The target is a Fur family transcriptional regulator from Bacteroidota.

Target sequence: MLLQFNLFFMEASEILRNHKLKKTSPRVAIIEALQSSPLPMGEDEISSMMGSHYDRTTFYRSALTLEEAGILHRIVIDKLLVKYALNEGRHNNAVRSNHAHFFCNHCQKLICLENIHPGPYRLPEGFQSQASEVIIKGLCSKCN

Starting binder: NKRKRAKKDFKKVYKVFKKKAEKAGKIKNPKKRMAAFEKANFDANQEAAKVYKKYGSGKDMFRAVMKKARRLIRKLIREAEQ

Predicted structure:
């Protein structure tokens, strides 16, 4: 009856099972790192919370699998600045979160604006949207 | 011995977390209650990470304390919704 929790409180092994993924140490570690922060995290931040050793190839393969399964999504801010976030769904197995993000140019934190969604946009004839992403850049309330 | 000192410090992290989580469970507004649980979970993770970093060992204990914390939150959510 009360079995649907947001991804922040589910066991990583249960999240993986519900998304039909085998449990592996790097998959669990990535999920648990993201569960530890309310803000999206870069690779360096995630690996810092995973412990002293990570294999970058293993990280990227695991993150790709988790993204393809709908457990997390990437937010590309700039060419070299990528953050990862758990896909939150209310009391269900996650659907990829599709909301605006705010990037503070001063403290460089990325904040999810859960009530602001990209689109729908009216596209020119013949264009087909497959995804959209909104990143609003400026100064957050603490840095303004 | 580092492992015994780490175990003691992880127990302290859980004790502080438990007080915060039980307080969060008493919040009547479901949205504010959930936010308080999330903050308690985040704070516990940060403190547990400091213990792990301080001793350079105890990854099993770090994972165990955070599993215990999430289990308590799930219990408290069920109680608050009944």
């Amino acid at each position: 009856m009360l079995l649907q929790f947001n991804l922040f409180f589910m066991e990583a092994s249960e999240i993986l099972r519900n998304h039909k993924l085998k449990k592996t140490s790097p998959r669990v570690a990535i999920i648990e790192a993201l569960q530890s922060s309310p803000l999206p995290m870069g690779e360096d931040e995630i690996s810092s919370m995973m412990g002293s050793h990570y294999d970058r190839t293993t990280f990227y393969r695991s993150a790709l699998t988790l993204e393809e399964a709908g457990i997390l999504h990437r937010i590309v801010i700039d060419k070299l600045l990528v953050k990862y976030a758990l896909n939150e769904g209310r009391h269900n197995n996650a659907v990829r979160s599709n909301h605006a993000h705010f990037f503070c140019n001063h403290c460089q934190k990325l904040i999810c604006l859960e009530n602001i969604h990209p689109g729908p946009y009216r596209l020119p004839e013949g264009f087909q949207s497959q995804a959209s992403e909104v990143i609003i850049k400026g100064l957050c309330s603490k840095c303004n | 011995n580092k492992r015994k000192r780490a175990k003691k410090d992880f127990k302290k992290v859980y004790k502080v977390f438990k007080k915060k989580a039980e307080k969060a469970g008493k919040i009547k507004n479901p949205k504010k209650r959930m936010a308080a649980f999330e903050k308690a979970n985040f704070d516990a993770n940060q403190e547990a990470a400091k213990v792990y970093k301080k001793y350079g060992s105890g990854k099993d204990m770090f994972r165990a304390v955070m599993k215990k914390a999430r289990r308590l939150i799930r219990k408290l959510i069920r109680e608050a919704e009944q």

Every structure and binding outcome here is computed, not measured.

What happens when the binder takes Glu38 to Arg in helix 2, plus Lys59 to His, Ile73 to Leu and Arg74 to Trp in helix 3? The start has no reliable placement on the target, so its contacts are unknown. Predicted affinity falls, and the start remains the running best.

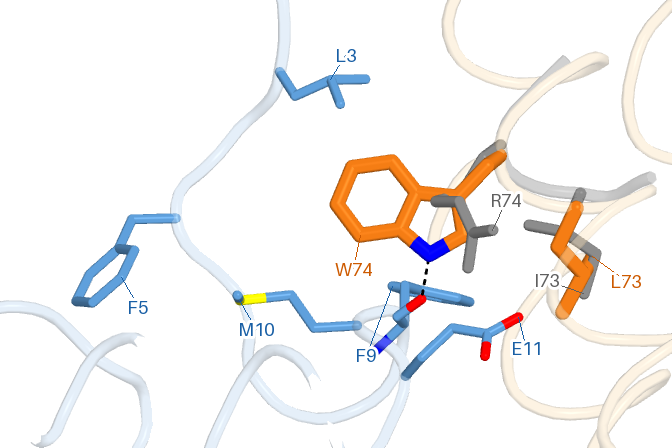
Arg74 to Trp and Ile73 to Leu near target Phe9 and Glu11, with old side chains gray, new ones orange and target residues blue. Here and below, any dashes link polar atoms that lie close in one sampled model; the text counts only contacts that most of the models share.

Does the start respond differently to Phe42 to Thr in helix 2, with Arg70 to Tyr, Ile73 to Leu and Arg78 to Val in helix 3? This is also a predicted loss, with no dependable contacts to explain it.

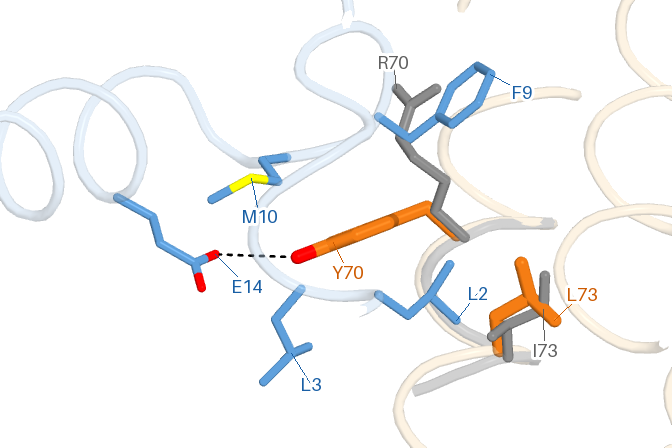
Arg70 to Tyr and Ile73 to Leu near target Phe9 and Met10, with the old binder overlaid on the new pose.

What about Glu38 to Val alone? Predicted binding is about the same and the placement stays uncertain, so the start is kept.

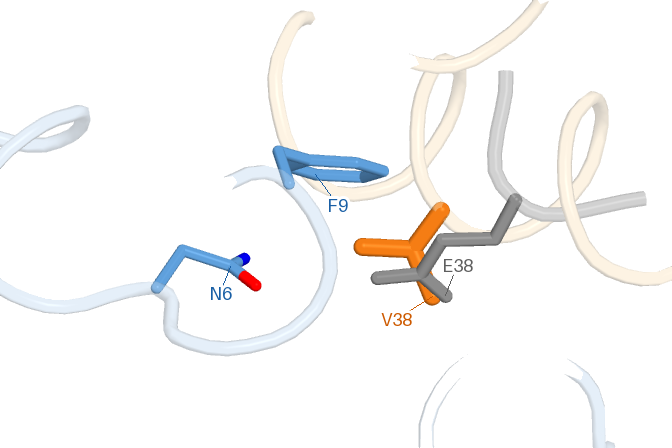
Glu38 to Val beside target Asn6 and Phe9.

How do Met34 to Tyr, Glu38 to Met and Phe42 to Asn, all in helix 2, fare alongside Arg74 to Val? The variant is expected to be a weaker binder, and no single substitution can be blamed.

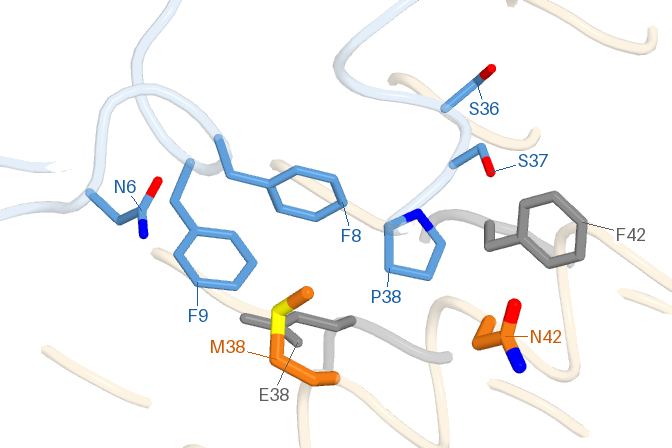
Glu38 to Met and Phe42 to Asn near target Phe8, Phe9 and Ser36.

Does Lys59 to Arg, which keeps the positive charge, make a difference? The predicted effect is negative, though the pose is too uncertain to say why.

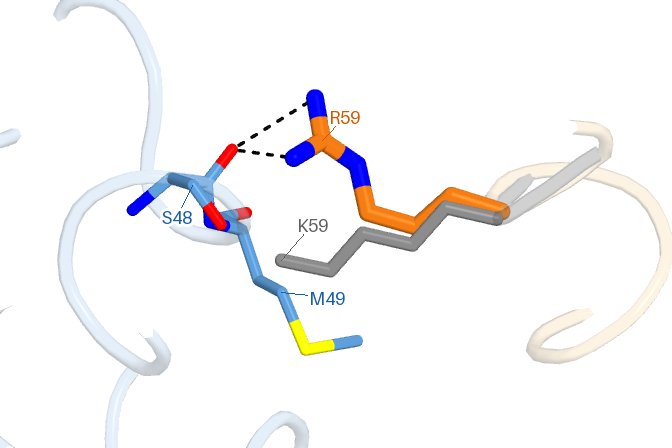
Lys59 to Arg near target Ser48 and Met49, with the old binder overlaid on the new pose.

What does Arg70 to Val do, trading a long charged side chain for a short nonpolar one? Predicted binding is weaker, again without a trustworthy pose.

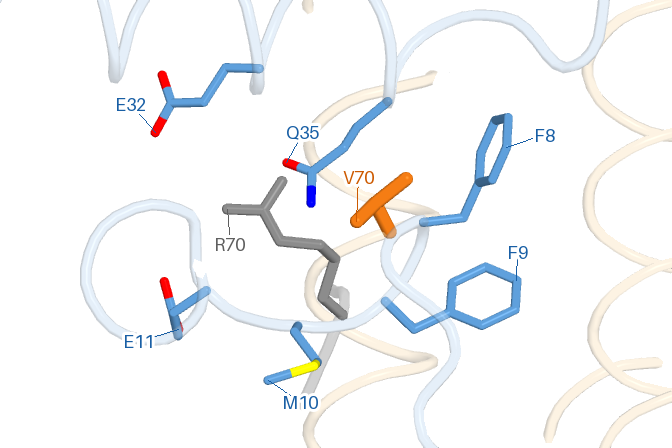
Arg70 to Val near target Phe9, Glu32 and Gln35.

How does Phe42 to Thr fare with Lys67 to Tyr in helix 3? Predicted affinity falls and the interface remains unresolved. The start is still the running best.

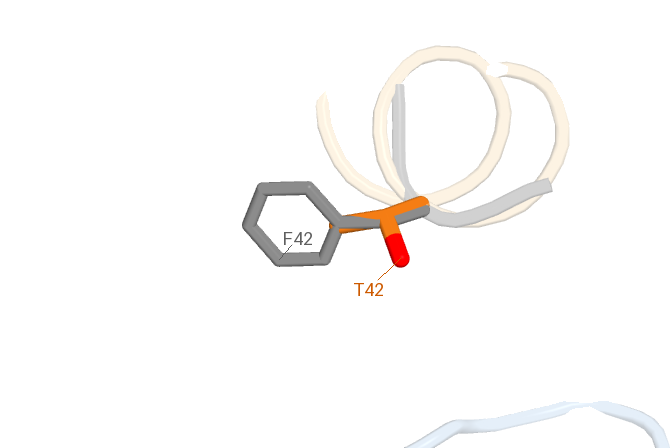
Phe42 to Thr, with the old binder overlaid on the new pose and no target residue close enough to draw.

What about Tyr52 to Leu in helix 2 with Lys67 to Arg? The predicted gain is large, and this becomes the running best. The binder now has a well-defined pose, in which Arg67 lies against target Glu32 and forms a salt bridge, while Leu52 makes no lasting target contact. Arginine's broad charged tip may suit that glutamate, but leucine could also help the binder's helices settle, and the trial cannot separate the two.

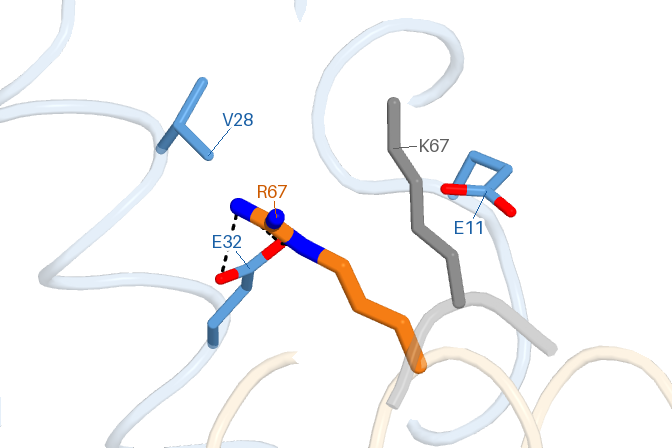
Lys67 to Arg near target Glu11, Val28 and Glu32.

What does Asn41 to His do in helix 2? The asparagine rests against target Phe9 and hydrogen bonds to the backbone of target Gln35. The result is a predicted loss. Histidine touches target Phe8 and Phe9 but lacks the hydrogen bond, and binder Phe42 loses contact with target Phe8, Ser36 and Ser37. The bulkier ring probably disturbs its neighbor.

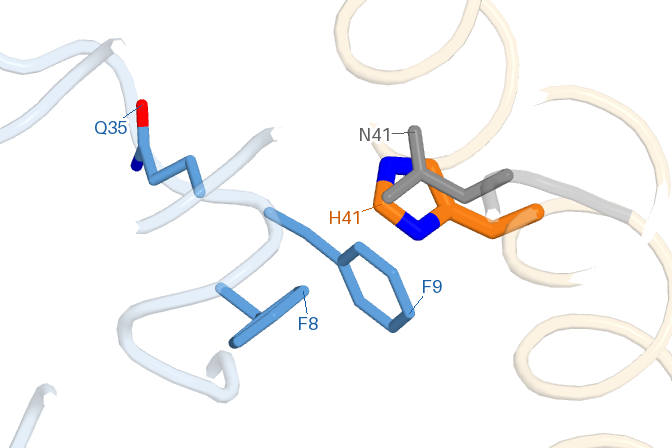
Asn41 to His beside target Phe8, Phe9 and Gln35.

How do Phe42 to Asp and Arg78 to Asp fare? Binder Phe42 sits against target Phe8, Ser36, Ser37 and Pro38, while Arg78 only grazes target Phe5. Predicted affinity hardly moves, and neither is kept. Asp78 has no steady partner, but Asp42 forms a salt bridge with target Arg90. That may offset losing the ring's packing and the hydrogen bonds from binder Asn41 and Asn45 to target Gln35 and the Ser36 side chain.

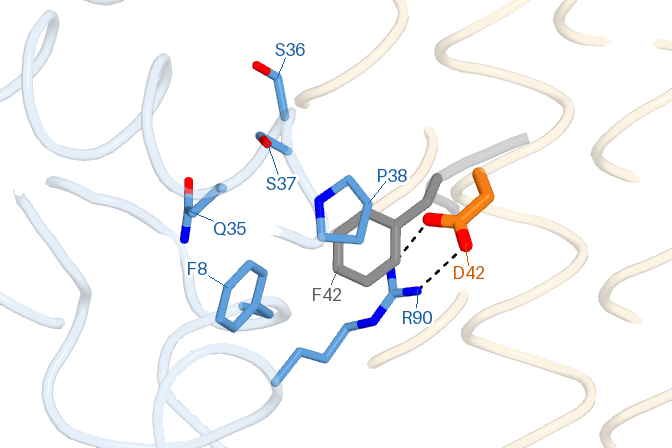
Phe42 to Asp with target Phe8, Ser36, Pro38 and Arg90.

And Phe42 to Ile, paired with Glu81 to Asp at the end of helix 3? Phe42 covers the patch just described, and Glu81 just brushes target Leu2. Predicted binding is far weaker, and the pose becomes unreliable. Branched isoleucine may fit poorly where a flat ring lay, without offering aspartate's salt bridge, though Asp81 could contribute.

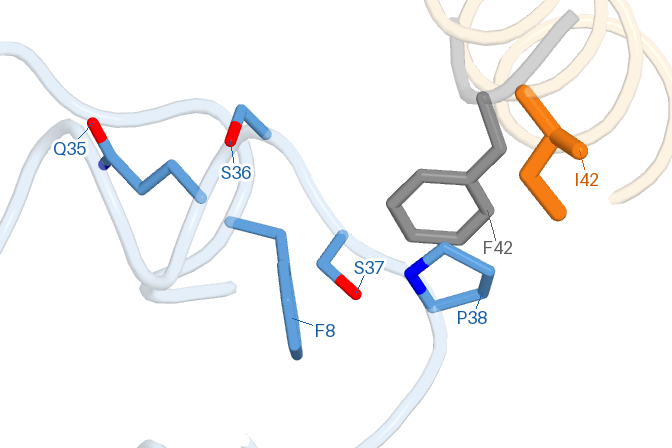
Phe42 to Ile near target Phe8, Ser36, Ser37 and Pro38.

What follows from Glu38 to Leu with Ile77 to Glu in helix 3? Glu38 hydrogen bonds to target Asn6 and touches target Phe9, while Ile77 contacts target Phe5 and Phe9. The predicted effect is neutral, so the running best stands. Leu38 meets target Phe8 and Phe9, and Glu77 meets target Leu3, so packing gained at one position may balance packing lost at the other.

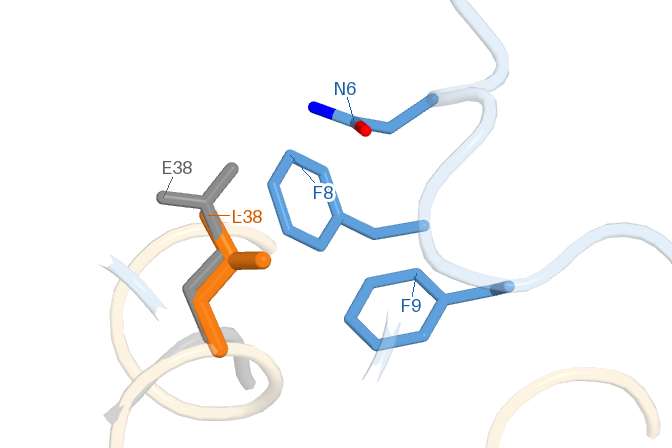
Glu38 to Leu beside target Asn6, Phe8 and Phe9.

What if Ile77 to Glu comes instead with Glu38 to His, Ile73 to Trp and Glu81 to Met? Binder Glu38, Ile73 and Ile77 all surround target Phe9, and Glu81 is peripheral. Predicted affinity falls sharply, leaving no credible pose. Tryptophan may crowd the target's ring, but its effect is not isolated.

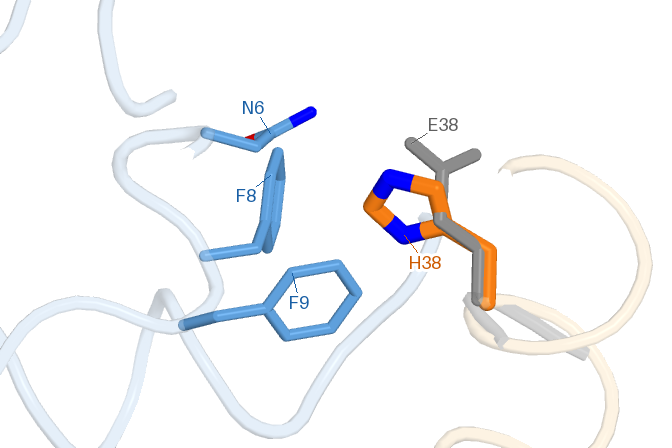
Glu38 to His near target Asn6, Phe8 and Phe9, with the variant overlaid on the earlier pose.

How does helix 3 take Lys59 to Leu, Arg63 to Tyr, Arg70 to His and Arg74 to Phe? Lys59 hydrogen bonds to the target's Ser48 backbone, and Arg63 pairs with target Glu32. Arg70 and Arg74 both lean on target Phe9, the former also bonding to target Gln35 and the latter to target Glu11. The predicted loss is large, and the binder can no longer be placed reliably. Removing so much positive charge opposite the target's glutamates is a likely cause.

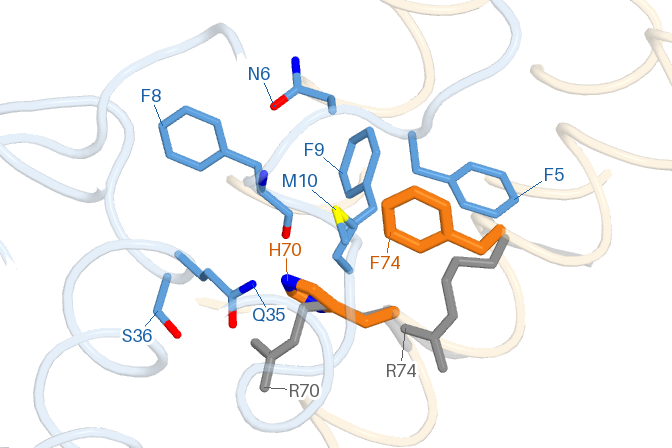
Arg74 to Phe and Arg70 to His near target Phe9 and Gln35, with the variant overlaid on the earlier pose.

Do Met34 to Gln and Arg78 to Lys matter? Met34 contacts target Phe9, and Arg78 skims target Phe5. Predicted binding is essentially unchanged, and neither is carried forward. Gln34 only brushes target Asn6 and Phe9, Lys78 has no stable contact, and binder Asn45 loses a hydrogen bond to target Ser36. Both substituted positions seem marginal to the interface.

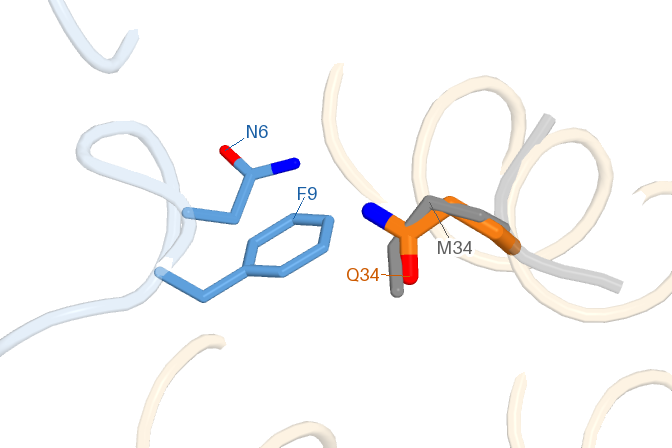
Met34 to Gln near target Asn6 and Phe9.

What about Arg63 to Ala with Arg74 to Leu? These arginines form salt bridges with target Glu32 and Glu11, respectively, and Arg74 also hydrogen bonds to the target's Phe9 backbone. The variant is expected to be a far weaker binder, and it has no settled pose. Neither new side chain can make those polar bonds, which suggests that at least one of these arginines is important.

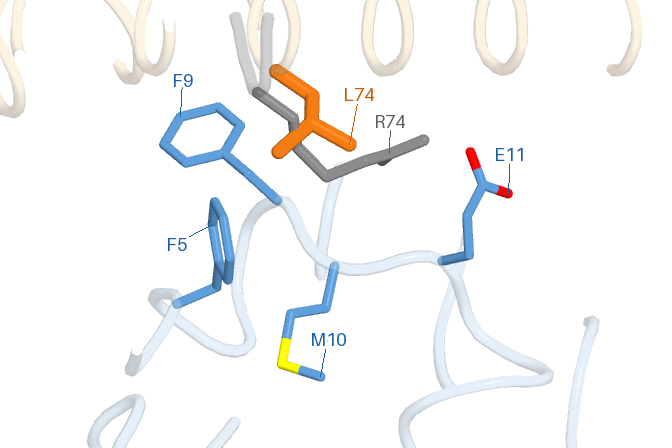
Arg74 to Leu near target Phe5, Phe9 and Glu11.

What happens with Asn45 to Gly in helix 2? Asn45 lies against target Ser36, hydrogen bonding to its side chain and backbone. Predicted affinity rises sharply, giving a new running best. Gly45 hardly reaches that serine, but binder Arg63 now touches target Ala29, and binder Lys59 trades its bond to the target's Ser48 backbone for packing against target Ser48 and Gly51. Glycine usually costs helix stability, yet here removing a side chain may let the binder seat more closely.

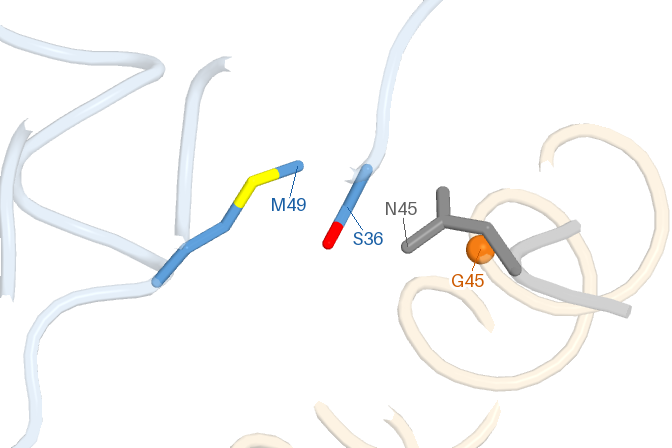
Asn45 to Gly beside target Ser36 and Met49.

How do Met34 to Val, Gln46 to Asp, Lys59 to Ala and Ile73 to Thr fare together? Met34 now touches target Leu2 and Phe9, Ile73 also meets that phenylalanine, and Gln46 in helix 2 has no regular target partner. Lys59 contacts target Ser48, Gly51 and the Ser47 backbone. Predicted binding is stronger, and all four join the running best.

Ala59 nestles against target Met49, as does binder Leu52, while binder Arg63 bonds to that methionine's backbone. Thr73 stays on target Phe9, Val34 only grazes it, and Asp46 remains unengaged. Closer packing around target Met49 may outweigh binder Asn41 losing its hold on target Phe9 and Gln35, though no substitution can claim the credit alone.

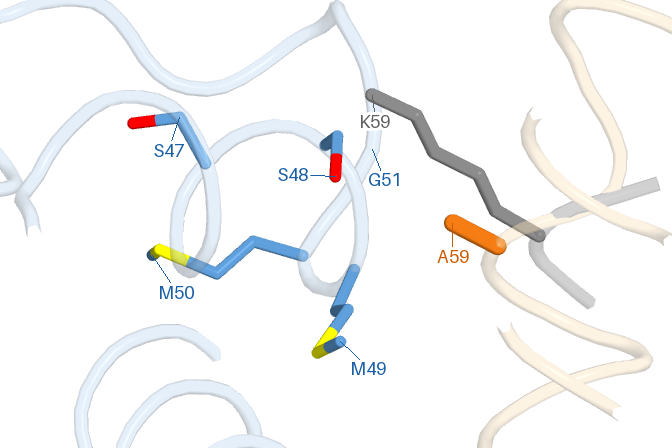
Lys59 to Ala beside the target stretch from Ser47 to Gly51.

What does Arg71 to Tyr do in helix 3? The arginine makes only glancing contact with target Glu11. The predicted effect is strongly negative, so the running best stays. Tyrosine finds no steady partner, binder Glu38 loses its hydrogen bond to target Asn6, and binder Ile77 gains contact with target Phe5. Losing positive charge near the target's glutamate may matter, but the contacts do not explain so large a drop.

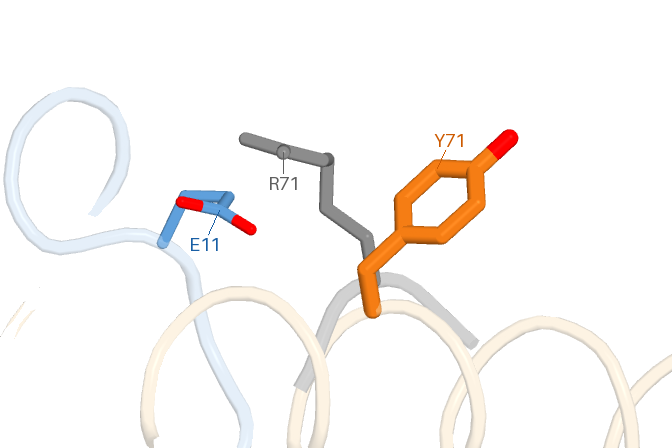
Arg71 to Tyr near target Glu11.

The overall best design carries Met34 to Val, Asn45 to Gly, Gln46 to Asp, Tyr52 to Leu, Lys59 to Ala, Lys67 to Arg and Ile73 to Thr. It has a confidently modeled interface and is expected to be a far stronger binder than the start.

Final binder: NKRKRAKKDFKKVYKVFKKKAEKAGKIKNPKKRVAAFEKANFDAGDEAAKVLKKYGSGADMFRAVMRKARRLTRKLIREAEQ

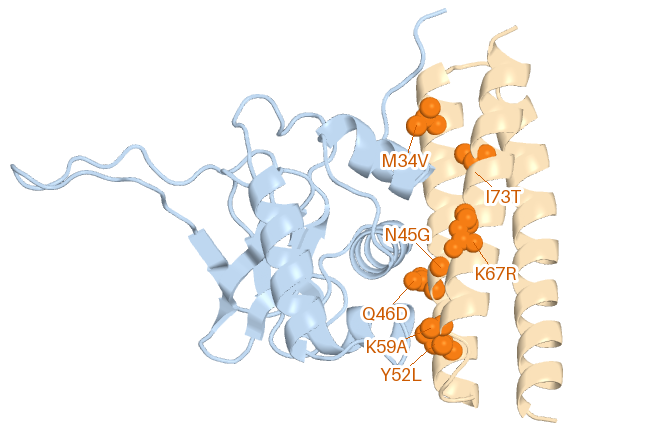
The final complex, with the target pale blue, the binder pale orange and side chains that differ from the start as orange spheres.

The predictions favor a binder with arginines along helix 3: Arg63, Arg67 and Arg70 pairing with target Glu32, and Arg74 with target Glu11. They also favor keeping Arg71, despite its slight contact. Target Phe9 is enclosed by binder Phe37, Glu38, Arg70, Thr73, Arg74 and Ile77, so this patch appears to want close packing, which polar side chains can supply too. Binder Phe42 covers target Phe8 and Ser36 to Pro38, while nonpolar Leu52, Ala59, Phe62 and Met66 line the surface around target Ser36 and Met49.

Small side chains are favored at binder position 45, where glycine alone brings a large predicted gain, and less certainly at 59. Positions 34 and 78 look tolerant. The predictions argue against histidine at 41, tyrosine at 71, and combinations that strip the helix 3 arginines, put isoleucine at 42 or add bulky rings around target Phe9.